# Mutating a minibinder against a Caenorhabditis DB domain protein

The target was a Caenorhabditis protein containing a DB domain, whose function is unknown. The sequence used may be just one domain of it, and the binding site was mostly helical.

Target sequence: MNRLAIALVLPLLAMAATPNEKLKQCCATLKDADKECVDRFCDFNAISQANILNFMSTCGERGPTVGQMWDCASLRHNHEQCCINKGVSGECLKYCTAHKGAPSDYLNYAFCTENFNEIRDCFHEHLDKNEPFKKL

Starting minibinder, 92 residues: HHHYTPEEFEEIEEILERKRKLFIAGFRYVYELIKHGHHHNEHAREILKGMIEVLKAQIEYLKKIDHPDADYVLIMAELLLLLIERVLAENQ

The target's site combined hydrophobic Leu53, Leu107 and Phe111 with polar Asn54 and Asn108 and acidic Glu91, Asp105 and Glu114. Binder helix 1 lay against target Phe111, and helix 3 against target Leu53 and Leu107.

None of these binders was made or tested, so all structures and outcomes are predictions. Each step mutated the reference, the best design so far, and mutations were carried forward only where stated. Residues belong to the binder unless assigned to the target.

## Step 1: Arg28 to Leu, Tyr31 to Lys, Tyr72 to Phe

On helix 1, Arg28 touched target Phe111, and Tyr31 target Glu91, Tyr109 and Phe111. On helix 3, Tyr72 met target Gln49 and Ala50. Binding after these mutations was predicted to be much reduced. No reliable pose emerged, perhaps because target Phe111 lost two partners.

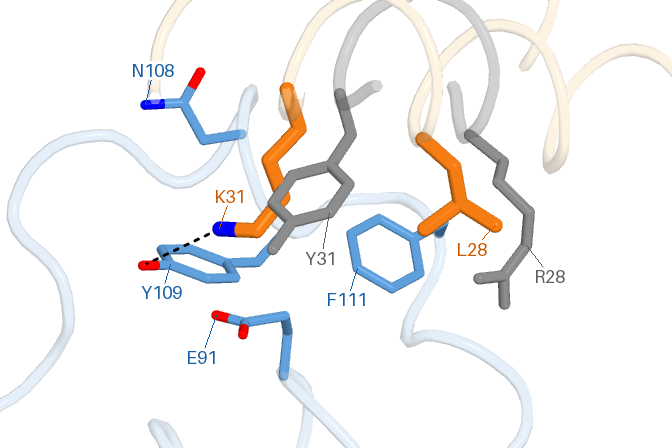
Tyr31 to Lys and Arg28 to Leu (old side chains gray, new orange) near target Glu91 and Phe111 (blue). Dashes in these pictures mark polar contacts in a single prediction; the description keeps to bonds found in a majority of the models.

## Step 2: Ile34 to Lys, Tyr72 to Asp

Ile34, on helix 1, grazed target Asn108. Tyr72 hydrogen-bonded to the backbone of target Gln49 and touched target Ala50. Under these mutations, predicted binding was far better, and both entered the reference.

Asp72 lay against target Ala50 and Asn51 and hydrogen-bonded to target Asn54, whose amide suits a short carboxylate. Arg28 took over Arg20's salt bridge to target Glu114, while Arg20 reached target Ala50. Lys34 still only grazed the target, suggesting that Asp72 mattered more, although neither was tried alone.

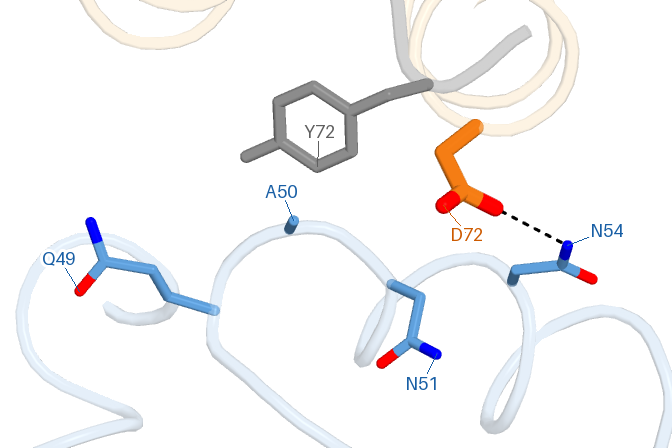
Tyr72 to Asp near target Gln49, Ala50, Asn51 and Asn54.

## Step 3: Arg20 to Ala, Arg28 to Phe, Tyr31 to Phe

Arg20 hydrogen-bonded to the backbone of target Ala50, Arg28 paired with target Glu114, and Tyr31 touched target Phe111. The variant's predicted affinity was far below the reference's. It could not be placed confidently, possibly because both arginines' polar contacts were gone.

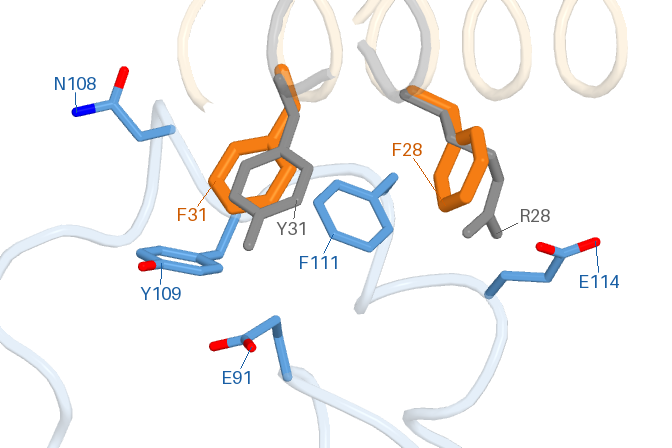
Tyr31 to Phe and Arg28 to Phe, overlaid on the reference pose, near target Phe111 and Glu114.

## Step 4: Gln58 to Phe, Asp72 to Tyr, Leu83 to Met

Gln58, on helix 2, had no steady target contact. Asp72 bonded to target Asn54, and Leu83, on helix 3, touched target Leu107. Predicted binding after the mutations was reduced. Phe58 stayed clear and Met83 kept the packing, so the likelier costs were the lost bond at position 72 and Arg28's broken salt bridge.

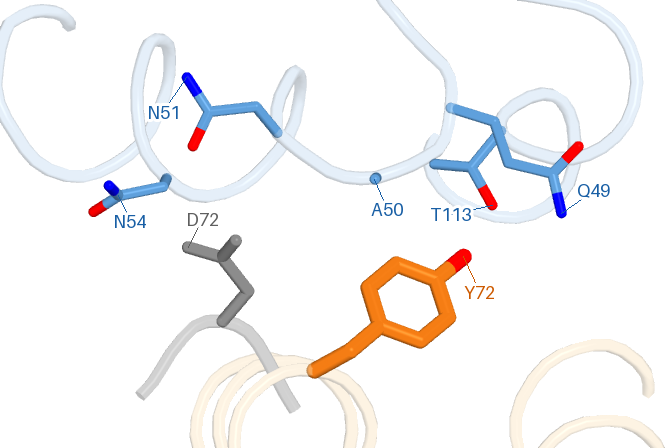
Asp72 to Tyr near target Ala50, Asn51 and Asn54.

## Step 5: Phe27 to Met, Leu82 to Val, Leu83 to Met

Phe27, on helix 1, rested against target Leu53, Ala110 and Phe111, and both leucines against target Leu107. Under these mutations, modelled binding was far worse. Met27 kept its partners, but Val82 lost contact and Met83 only brushed the surface, probably leaving target Leu107 poorly covered.

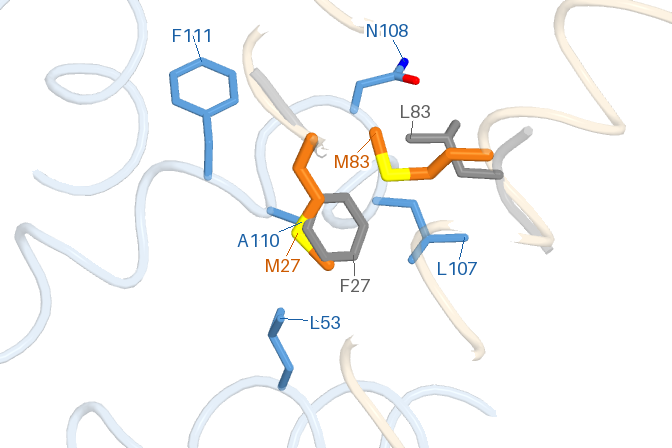
Phe27 to Met and Leu83 to Met near target Leu107 and Phe111.

## Step 6: Lys34 to Arg, Ile75 to Met

Lys34 grazed target Asn108, and Ile75, on helix 3, touched target Asn54. This variant's computed affinity was lower than the reference's. Arg34 hydrogen-bonded to target Asn108 and Met75 added target Leu53, but Asp72 and Arg20 lost their hydrogen bonds, which may have outweighed the gains.

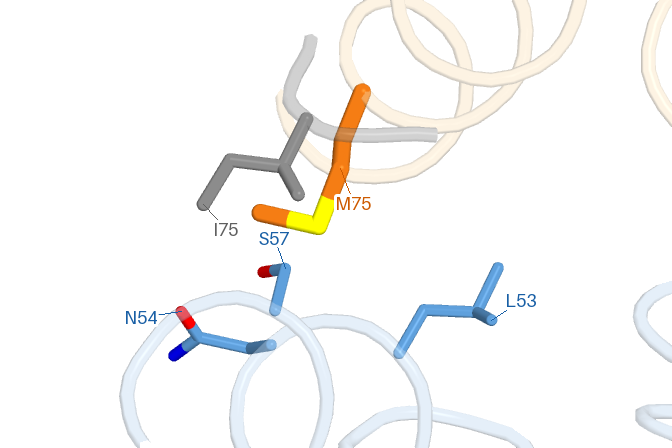
Ile75 to Met near target Leu53, Asn54 and Ser57.

## Step 7: Ile24 to Val, Phe27 to Met

Both helix 1 residues touched target Phe111, and Ile24 also met target Glu114. Binding afterward was predicted to fall sharply. No dependable pose was found; a shorter branch and a flexible chain replacing a ring may have underfilled this hydrophobic patch.

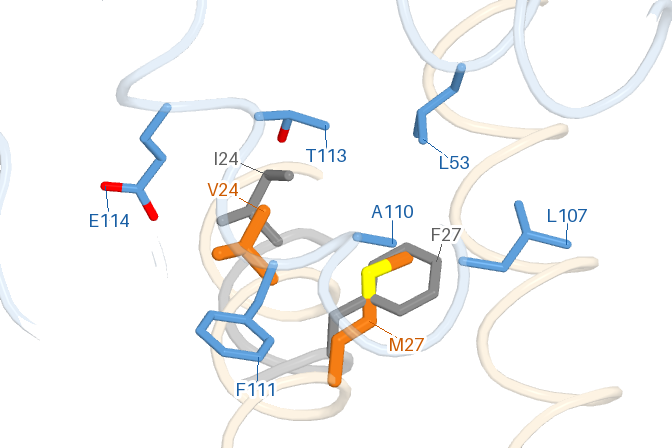
Phe27 to Met and Ile24 to Val near target Ala110, Phe111 and Glu114.

## Step 8: Arg28 to Thr, Tyr31 to Ile, Leu83 to Val

Arg28 and Tyr31 shared target Phe111, while Leu83 met target Leu107. With these mutations, expected binding was far worse. The pose was uncertain, but all three replacements are shorter and beta-branched, which could cost both reach and helix stability.

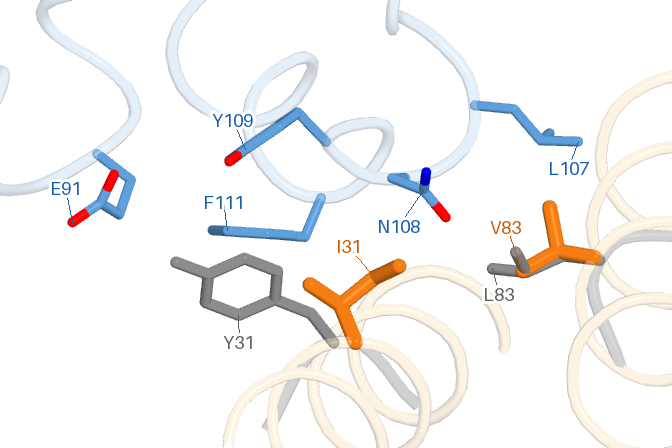
Tyr31 to Ile and Leu83 to Val, overlaid on the reference pose, near target Leu107 and Phe111.

## Step 9: Tyr31 to Arg, Leu79 to His, Leu83 to Phe

Tyr31 touched target Glu91, Tyr109 and Phe111. Both leucines met target Leu107, with Leu79 also spanning target Leu53 and Ser57. Predicted affinity was far lower than the reference's. Arg31 nevertheless formed a salt bridge with target Glu91, His79 hydrogen-bonded to target Ser57, and Phe83 kept its partner. Burying polar groups against hydrophobic residues possibly cost more than those bonds repaid.

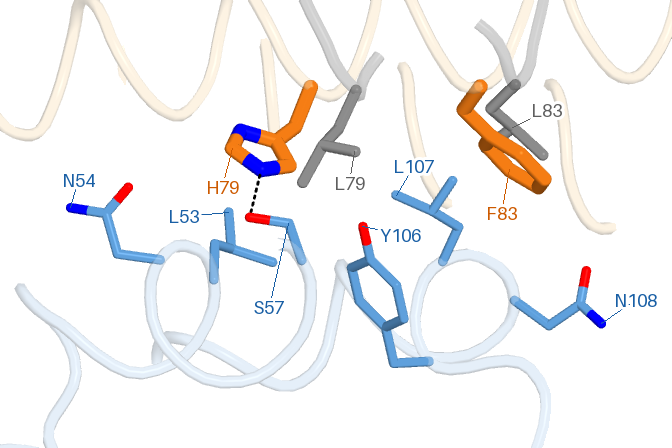
Leu79 to His and Leu83 to Phe near target Leu53, Ser57 and Leu107.

## Step 10: Arg28 to Lys, Tyr31 to Glu, Ile75 to Val

The original residues' partners included target Glu114, Glu91 and Asn54, respectively. Computed binding after the mutations was greatly reduced. The binder found no convincing placement, and repulsion between Glu31 and target Glu91 may have contributed.

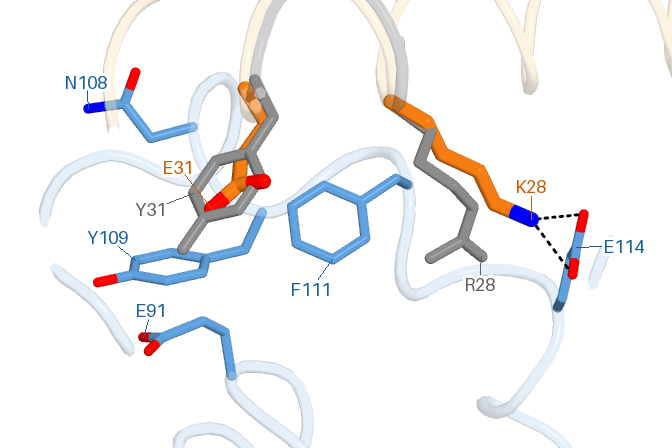
Tyr31 to Glu and Arg28 to Lys near target Glu91 and Glu114.

## Step 11: Arg20 to Gln, Ile24 to Leu, Tyr31 to Asp

Arg20 bonded to target Ala50, while Ile24 and Tyr31 touched target Phe111. Under these mutations, predicted binding was much worse. Gln20 preserved the bond, but Leu24 lost target Phe111 and Asp31 sat near the like charge of target Glu91, both plausible penalties.

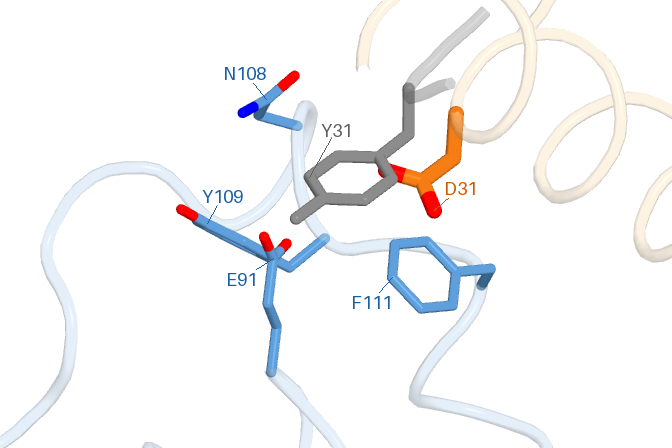
Tyr31 to Asp near target Glu91, Tyr109 and Phe111.

## Step 12: Lys34 to Leu, Ile75 to Thr, Leu82 to Phe

Lys34 brushed target Asn108, Ile75 touched target Asn54, and Leu82 met target Leu107. The variant's modelled affinity was far lower. All three replacements kept those partners, and although Arg20 left target Ala50, the contacts did not explain so large a drop.

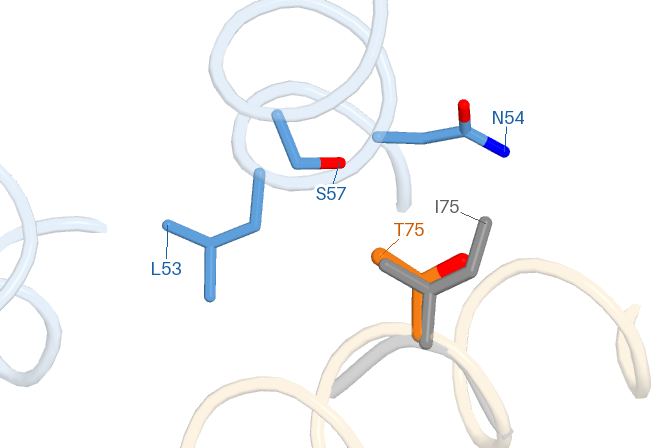
Ile75 to Thr near target Leu53, Asn54 and Ser57.

## Step 13: Phe27 to Met, Asp72 to Tyr, Ile75 to Ala

Phe27 touched target Leu53, Ala110 and Phe111, while Asp72 and Ile75 engaged target Asn54. Predicted binding afterward dropped steeply. Met27 lost target Leu53, which Tyr72 and Ala75 now touched. Tyr72 hydrogen-bonded to target Glu114, and Arg28 lost its salt bridge there. Leaving target Asn54 without either partner probably hurt.

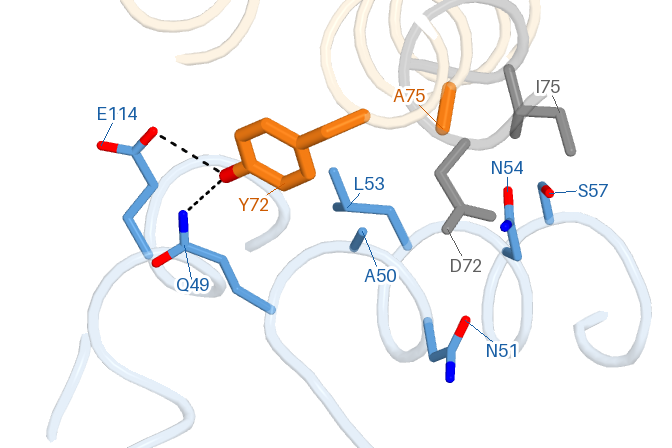
Asp72 to Tyr and Ile75 to Ala near target Leu53, Asn54 and Glu114.

## Step 14: Tyr31 to Lys, Leu83 to Asn

Tyr31 lay against target Tyr109 and Phe111, and Leu83 against target Leu107. Under this pair, computed binding was far worse. No trustworthy pose resulted, perhaps because both helices traded packing surface for polar groups.

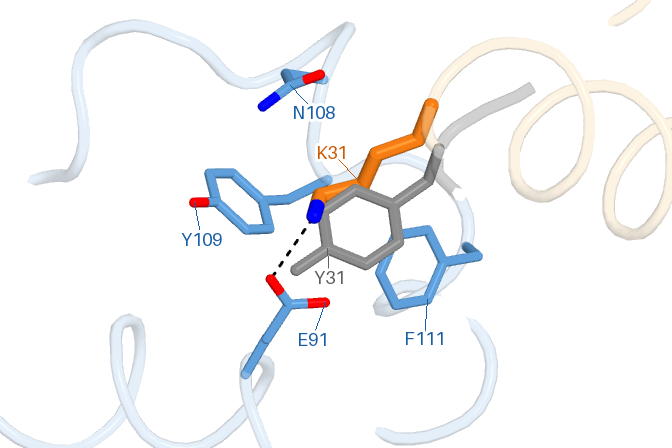
Tyr31 to Lys near target Glu91, Tyr109 and Phe111.

## Step 15: Phe27 to Ser, Arg28 to Gln, Ile75 to Glu

Phe27 and Arg28 touched target Phe111, and Ile75 target Asn54. Expected affinity was far below the reference's. The pose was unresolved, though losing an aromatic ring and Arg28's charge together was a likely cause.

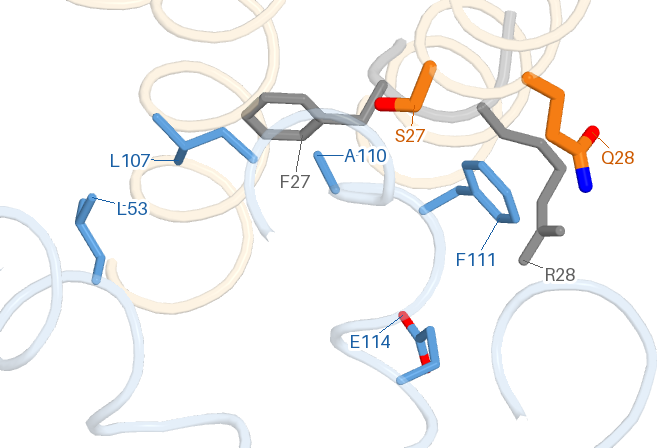
Phe27 to Ser and Arg28 to Gln near target Phe111 and Glu114.

## Step 16: Ile24 to Phe, Arg28 to Val, Tyr31 to Phe

All three touched target Phe111, and the first two also target Glu114. Binding after these mutations was predicted to be much weaker. Without a reliable pose, crowding by Phe24 and loss of the salt bridge remained only possible explanations.

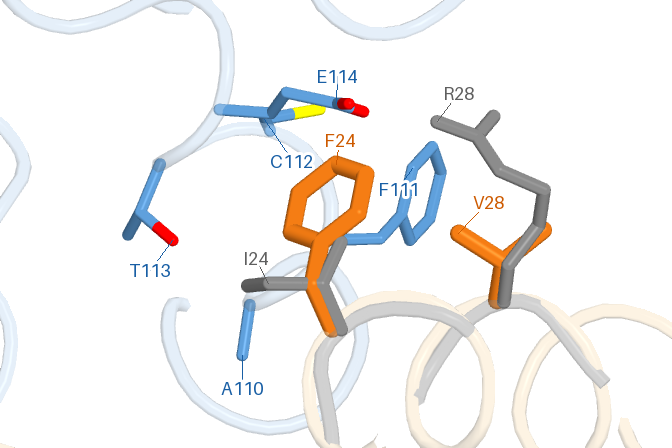
Ile24 to Phe and Arg28 to Val, overlaid on the reference pose, near target Phe111 and Glu114.

## Step 17: Tyr29 to Phe, Tyr31 to Phe, Leu83 to Tyr

Tyr29, on helix 1, had no steady target contact. Tyr31 touched target Glu91, Tyr109 and Phe111, and Leu83 target Leu107. Under these mutations, predicted binding was better, and all three entered the reference.

Phe29 stayed off the interface, while Phe31 kept its partners and added target Asn108. Tyr83 covered target Leu107 and hydrogen-bonded to target Asn108. Arg86 gained a salt bridge to target Asp105, though Arg20 left target Ala50. Adding polar bonds while preserving hydrophobic packing probably helped, but no mutation was isolated.

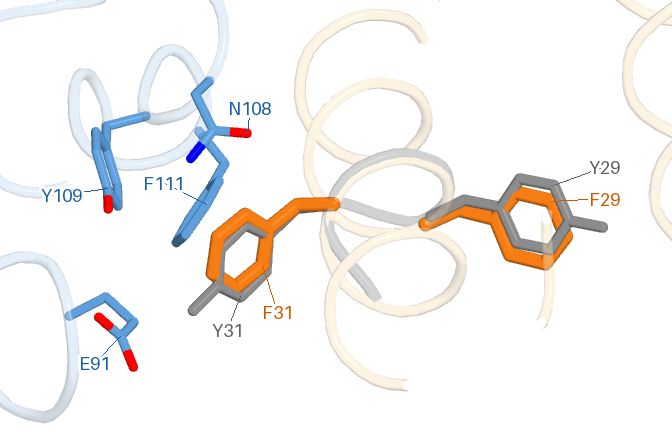
Tyr31 to Phe and Tyr29 to Phe, with target Asn108, Tyr109 and Phe111.

## Step 18: Arg28 to Glu, Phe31 to Met, Leu79 to Arg

Arg28 paired with target Glu114, Phe31 touched target Phe111, and Leu79 spanned target Leu53 and Leu107. Predicted affinity was far lower than the new reference's. No clear pose emerged; Glu28 may have repelled target Glu114, and Arg79 would have put charge among leucines.

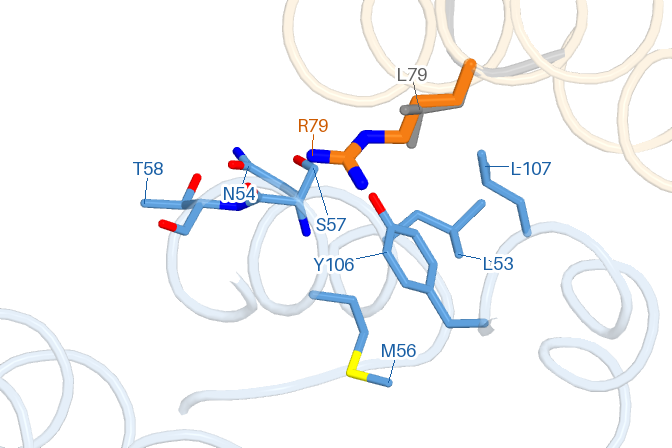
Leu79 to Arg, overlaid on the reference pose, near target Leu53 and Leu107.

## Step 19: Asp72 to Tyr, Leu79 to Ile, Tyr83 to Leu

Asp72 and Tyr83 hydrogen-bonded to target Asn54 and Asn108, respectively, and Leu79 and Tyr83 covered target Leu107. Modelled binding after the mutations was greatly reduced. Both bonds and Arg28's salt bridge vanished, and neither Ile79 nor Leu83 held target Leu107, losses that probably added up.

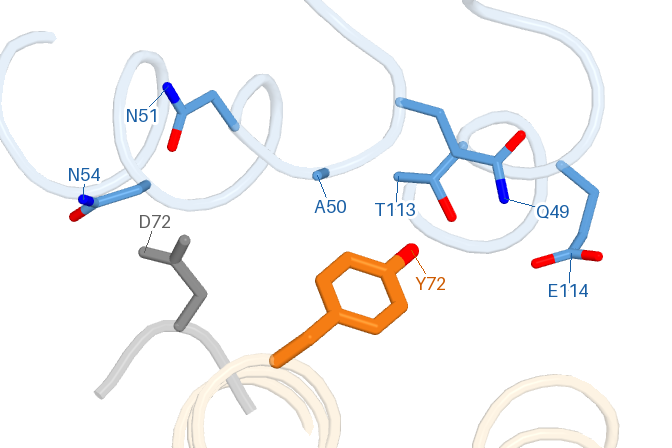
Asp72 to Tyr near target Gln49, Ala50 and Asn54.

## The final design

The step 17 design was best overall, with predicted binding far better than the start's. It carried Tyr29 to Phe, Tyr31 to Phe, Ile34 to Lys, Tyr72 to Asp and Leu83 to Tyr.

Final sequence: HHHYTPEEFEEIEEILERKRKLFIAGFRFVFELKKHGHHHNEHAREILKGMIEVLKAQIEYLKKIDHPDADDVLIMAELLLLYIERVLAENQ

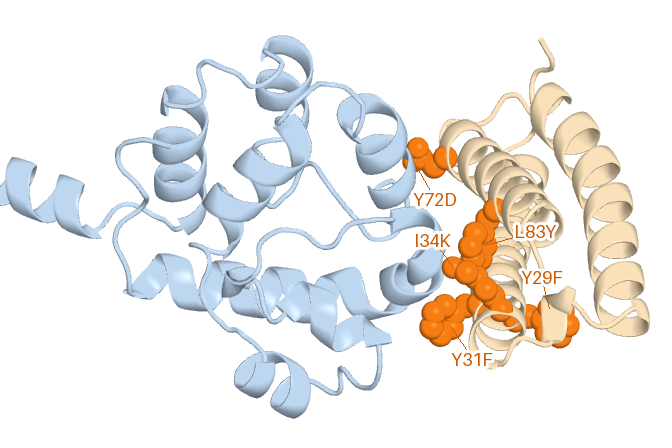
The final complex, target pale blue and binder pale orange, with mutated side chains as orange spheres.

## What this target wants from a binder

Because mutations came in groups, preferences at single positions are inferences. On helix 1, the predictions favored Ile24 and aromatic rings at 27 and 31 around target Phe111. Basic residues bordered this patch, with Arg28 paired to target Glu114, Lys35 to target Glu91, and Lys34 hydrogen-bonded to target Asn108.

On helix 3, they favored Asp72 and Ile75 against target Asn54, hydrophobic Met76 and Leu79 over target Leu53, Tyr83 across target Leu107 and Asn108, and Arg86 beside target Asp105.

They disfavored variants that replaced Phe27 or Arg28, put a charge at 31 or a polar residue at 79, restored tyrosine at 72, or uncovered target Leu107.